# Fitting an antibody to a RusA nuclease

How do you grip a surface that mixes grease with charge? This site on a RusA family crossover junction endodeoxyribonuclease from Bacillota sets hydrophobic strand residues among lysines, arginines and glutamates. A binder has to cover the former without stripping water from charges it cannot pair.

Target sequence: MIKMVLDIPPSVNHCYVNIAGQRKGRKLTEAAKNWKLLAGYEANQAKRKQGWIYPDKDEKIVLLLWAFWPDRRPRDMNNCHKLLPDALENVLFENDKNVLVRDMDFSFDAKRPRLEIVVARKDEVDVNETQY

Starting antibody Fv: VH: QVQLVQSGAEVKKPGSSVKVSCKASGYRFTFYEINWVRQAPGQGLEYLGIIQPSSGYTNYNEKFKGRVTITADKSTSTAYMELSSLRSEDTAVYYCARQPFFYFGAPKRNDVWGQGTMVTVSS VL: DVVMTQSPLSLPVTLGQPASISCRSSQSLLDKHGFTELYWFQQRPGQSPRRLIYQASNRDSGVPDRFSGSGSGTDFTLKISRVEAEDVGVYYCMQNIDYPYTFGQGTKLEIK

Every structure and binding outcome here is computed, not measured. Numbering runs sequentially along each chain rather than following an antibody scheme. Antibody residues are marked heavy or light, and the template is the best design so far.

## The strands and their flanking loops

Problem: Is heavy S54N with light H33M worth synthesizing for tighter binding?

Solution: No, it is predicted to bind far worse. In the template, heavy S54 hydrogen-bonds to the backbone of target M1 and rests against target E124, while light H33 covers target V5. Either replacement might fit poorly, but the candidate has no reliable pose to show which.

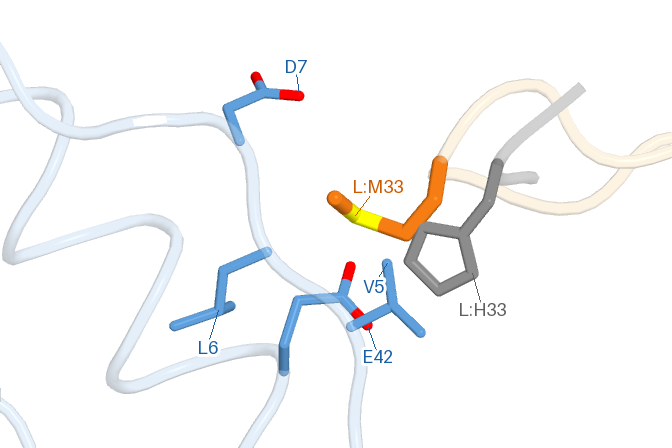
Light H33M near target V5, L6, D7 and E42, with the old side chain gray, the new one orange and target residues blue. These views use one predicted model apiece and draw its polar contacts as dashes; the discussion ignores those that don't recur across predictions.

Problem: Would heavy F102H make the complex more or less stable?

Solution: Less stable, the prediction says. Heavy F102 lies against target W66, E116, I117 and V118. The histidine cannot be placed with confidence, but in the template's arrangement a more polar ring probably suits this largely hydrophobic patch less well.

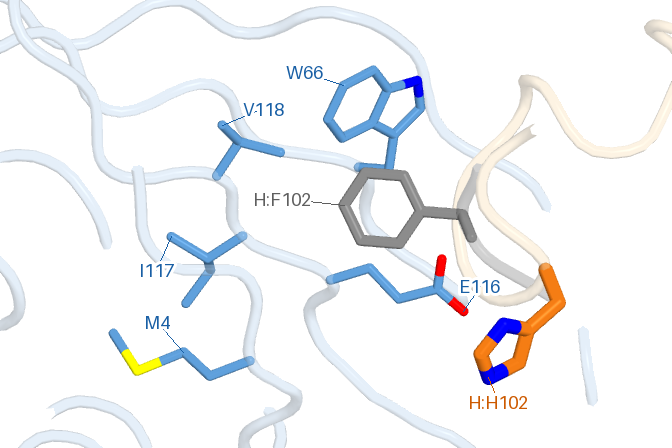
Heavy F102H beside target W66, E116, I117 and V118.

Problem: How does heavy Y32N bind compared with the template?

Solution: Much more weakly, as modelled, and with no dependable pose. Heavy Y32 only grazes target Y132, so its contacts do not explain the loss. The ring may help shape its own loop.

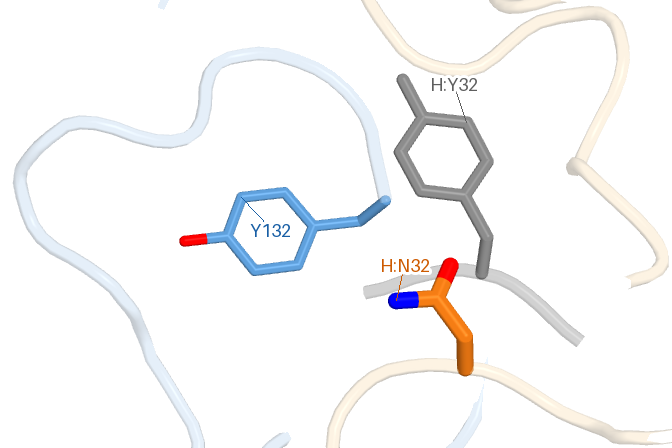
Heavy Y32N beside target Y132.

Problem: Should I expect light F35R to leave binding intact or change it?

Solution: Expect a change for the worse. Light F35 leans on target R112 and R114, whose flat, positive groups suit an aromatic neighbor. The new geometry is uncertain, but another arginine plausibly brings repulsion.

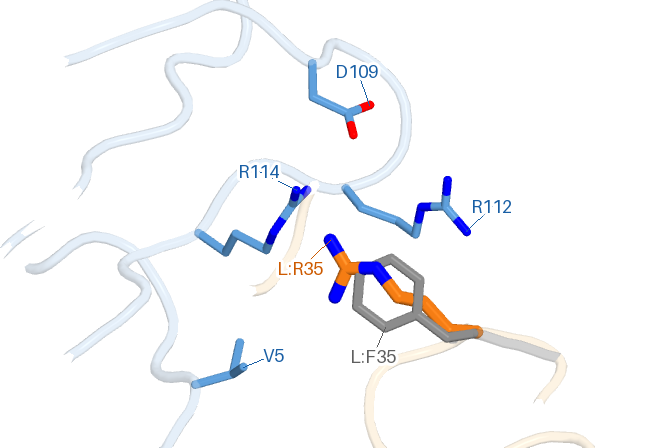
Light F35R, overlaid on the template's pose, near target R112 and R114.

Problem: Would heavy F102R with light H33N loosen the antibody's hold?

Solution: Yes, the predicted hold loosens, and no clear pose emerges. Arginine brings charge to where heavy F102 meets target W66 and V118, while asparagine offers target V5 less surface than light H33 does. Either could be responsible. The starting design remains the template.

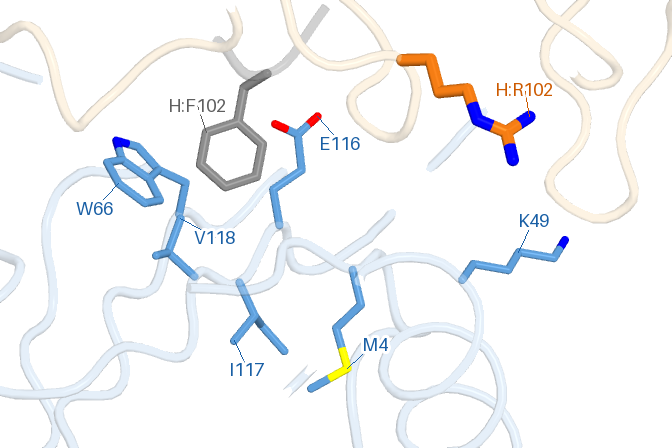
Heavy F102R, overlaid on the template's pose, near target W66, E116, I117 and V118.

## The helix end and the strand face

Problem: Would ordering heavy Y57H give me a better binder?

Solution: Yes, it is predicted to be better and becomes the template. Histidine keeps tyrosine's hydrogen bond to the target K49 backbone and its packing against target Q50 and G51, but no longer leans on that lysine. Elsewhere, heavy F104 gains target K3, W66 and V118, heavy F102 leaves target V118, and heavy E33 loses its salt bridge to target K3. The smaller ring may let the antibody settle differently against the strands.

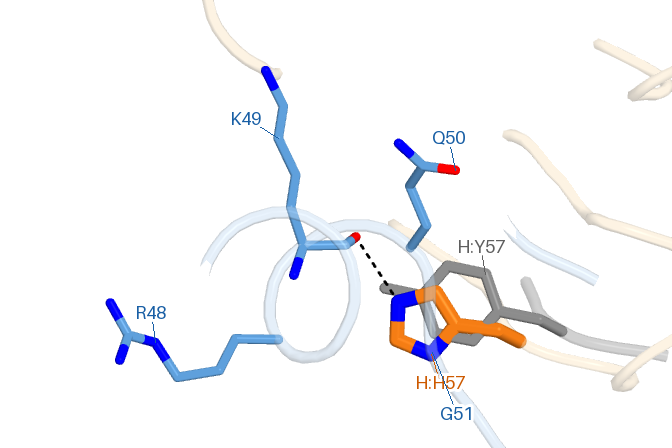
Heavy Y57H beside target R48, K49, Q50 and G51.

Problem: If I want tighter binding, is heavy Y32K with heavy F104D worth making?

Solution: No, predicted binding is far worse, with no trustworthy pose. Heavy F104 covers target K3, W66, E116 and V118, so aspartate would remove a hydrophobic ring and put negative charge near a glutamate. Heavy Y32 merely brushes target Y132, but replacing it was already costly once, so both substitutions may contribute.

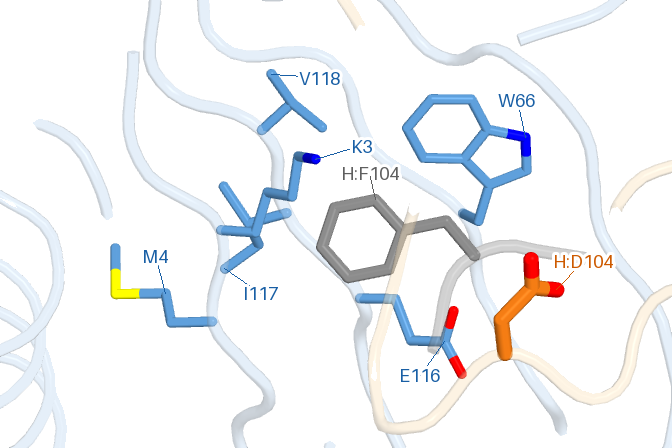
Heavy F104D, overlaid on the template's pose, near target K3, W66, E116 and V118.

## Where the target's two ends meet

Problem: With heavy R28S, F31W and R109N, would the complex be more or less stable?

Solution: About equally stable in the prediction, so the template stays. Heavy S28 keeps target D126 but loses target V125. Heavy W31 retains target M1, L64, V118 and V125, trading target Y132 for E124 and E129. Heavy N109 skims target E129, where arginine skimmed target Q131.

Heavy Y32 and S55 gain contacts, while heavy F104 loses target W66, V118 and a backbone hydrogen bond to target E116. Gains and losses may cancel.

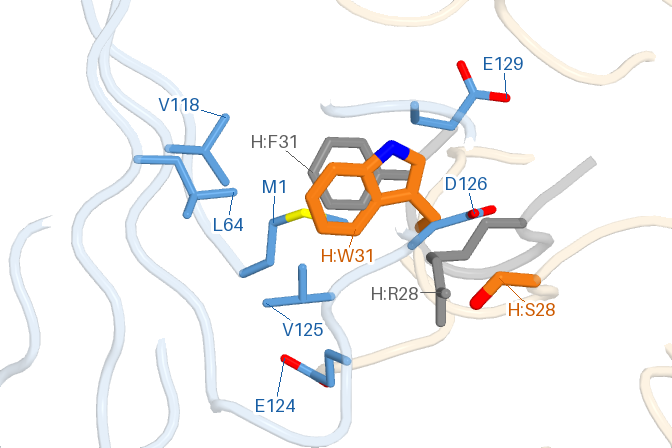
Heavy F31W and R28S near target M1, L64, V118, D126 and E129.

Problem: How does a candidate with heavy T30I, F31W and P107F compare with the template?

Solution: It is predicted to bind more tightly, and all three substitutions carry forward. Heavy I30 trades threonine's hydrogen bond to the target E124 backbone for packing against target M1 and E124. Heavy W31 keeps phenylalanine's partners and adds a backbone hydrogen bond to target K3. Heavy F107 reaches target K3, W66, V118 and Y132, where proline made no lasting contact.

Backbone bonding to target E116 passes from heavy F104 to heavy G105 and A106, and heavy R28 loses its packing. Extra hydrophobic burial is a plausible explanation, though no single substitution can claim it.

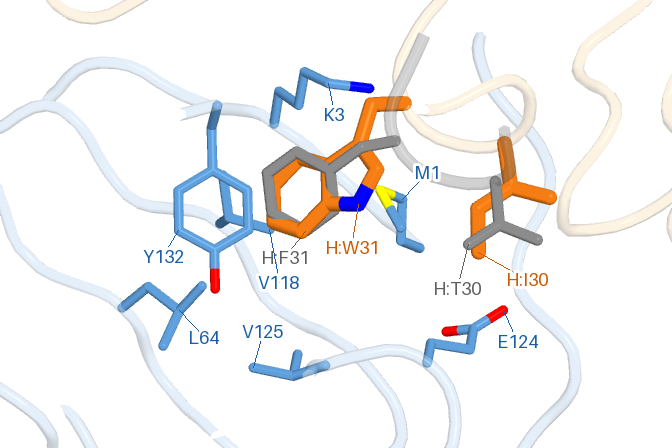
Heavy F31W and T30I near target M1, K3, L64, E124 and Y132.

Problem: Will heavy F107W change binding or leave it intact?

Solution: Predicted binding stays about the same, and the template keeps phenylalanine. Tryptophan gives up the packing against target K3, W66 and V118 and only brushes target Y132. Backbone bonding to target E116 returns to heavy F104. The contacts do not explain why losing so much costs so little.

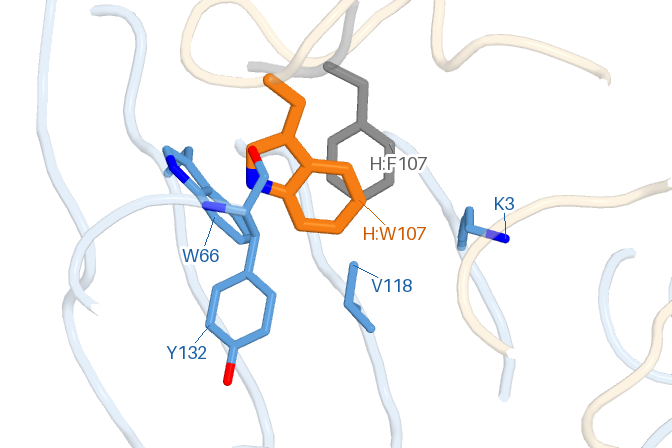
Heavy F107W with target K3, W66, V118 and Y132.

## Heavy CDR2 and CDR3, from helix to strands

Problem: Would you expect heavy N59Q to loosen the hold?

Solution: No, the modelled hold is essentially unchanged, and the template stays. Both amides make only glancing contact with target K49, so the added length probably has little to act on.

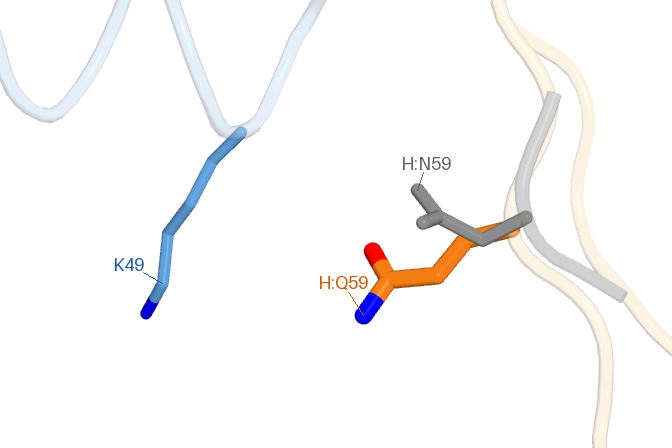
Heavy N59Q beside target K49.

Problem: Would ordering heavy W31V, S55Q and H57N improve on what I have?

Solution: No, this is predicted to be a far worse binder, with no reliable pose. Valine is probably too small to cover target M1, L64, V118, V125 and Y132 as heavy W31 does. The other substitutions endanger hydrogen bonds from heavy S55 and H57 to the backbones of target Q50 and K49, respectively. The three effects cannot be separated.

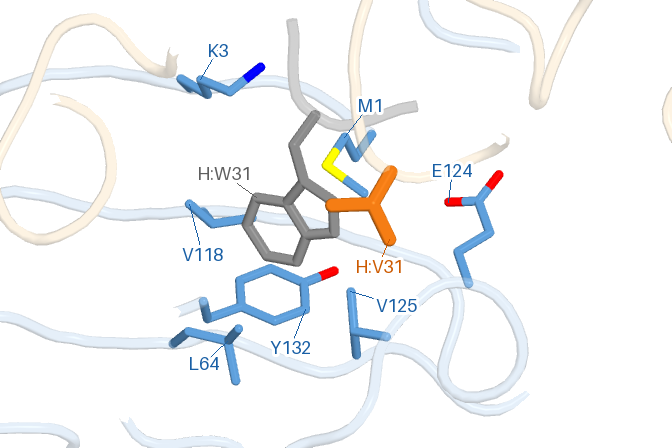
Heavy W31V among target M1, L64, V118, V125 and Y132.

Problem: Is heavy Q52Y with heavy F102P worth synthesizing for a tighter grip?

Solution: Likely yes: predicted binding improves, and this becomes the template. Heavy Q52 only skims target M1, K3 and Q50, whereas tyrosine rests against target Q50. Heavy S54 also gains a hydrogen bond to target E124. By now heavy F102 has no persistent target contact, nor does proline, which may be why this once-sensitive position can change. The gain could come from tyrosine's packing, a stiffer loop or both.

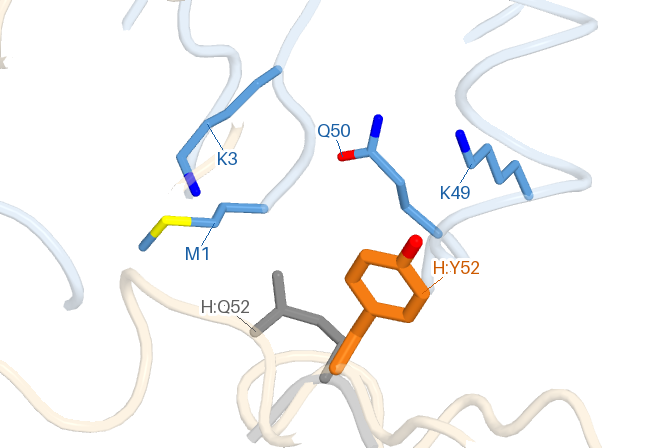
Heavy Q52Y near target M1, K3, K49 and Q50.

Problem: If heavy F107L went in, would the complex be more or less stable?

Solution: About equally stable, as computed, so it is not carried forward. Leucine keeps target K3 and Y132 but drops target W66 and V118, and heavy R28 loses a hydrogen bond to the target E124 backbone. Heavy F104 still covers both dropped residues, which may soften the loss.

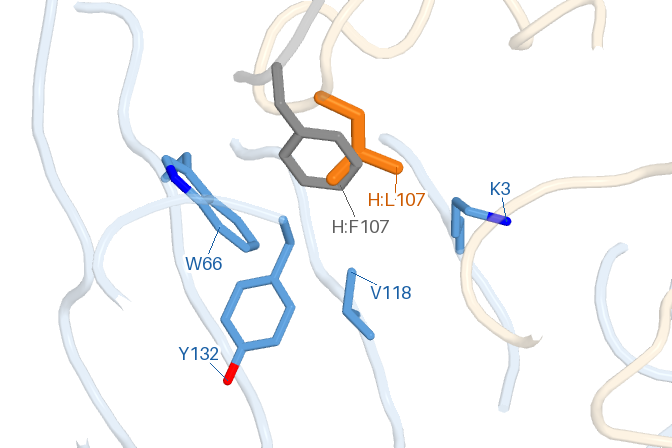
Heavy F107L with target K3, W66, V118 and Y132.

## The whole interface

The best design carries heavy T30I, F31W, Q52Y, Y57H, F102P and P107F. Its interface is confidently modelled, and it is predicted to bind far better than the starting antibody.

Final sequence: VH: QVQLVQSGAEVKKPGSSVKVSCKASGYRFIWYEINWVRQAPGQGLEYLGIIYPSSGHTNYNEKFKGRVTITADKSTSTAYMELSSLRSEDTAVYYCARQPFPYFGAFKRNDVWGQGTMVTVSS VL: DVVMTQSPLSLPVTLGQPASISCRSSQSLLDKHGFTELYWFQQRPGQSPRRLIYQASNRDSGVPDRFSGSGSGTDFTLKISRVEAEDVGVYYCMQNIDYPYTFGQGTKLEIK

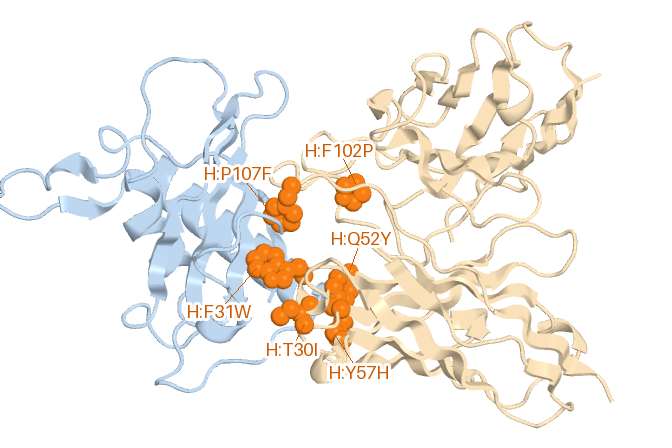
The final complex, with the target pale blue, the binder pale orange and side chains that differ from the start as orange spheres.

The predictions favor broad hydrophobic cover over target M1, L64, W66 and V118, supplied by aromatics at heavy 31 and 104, with isoleucine alongside at heavy 30. Heavy 107 accepts phenylalanine, tryptophan or leucine about equally. Around this cover, the target's charges find partners: target K3 pairs with heavy E33, target E42 with light K32, and target E116 with the heavy CDR3 backbone.

At the helix end, the favored residue is histidine at heavy 57, a compact ring that bonds to the target backbone and is the only improvement isolated on its own. The best design surrounds it with tyrosine at heavy 52 and small serines at heavy 54 and 55.

The predictions also favor keeping heavy Y32, light H33 against target V5, and an aromatic at light 35. They argue against positive charge facing target R112 and R114, and against small, polar or charged replacements for whichever rings currently cover the hydrophobic strands.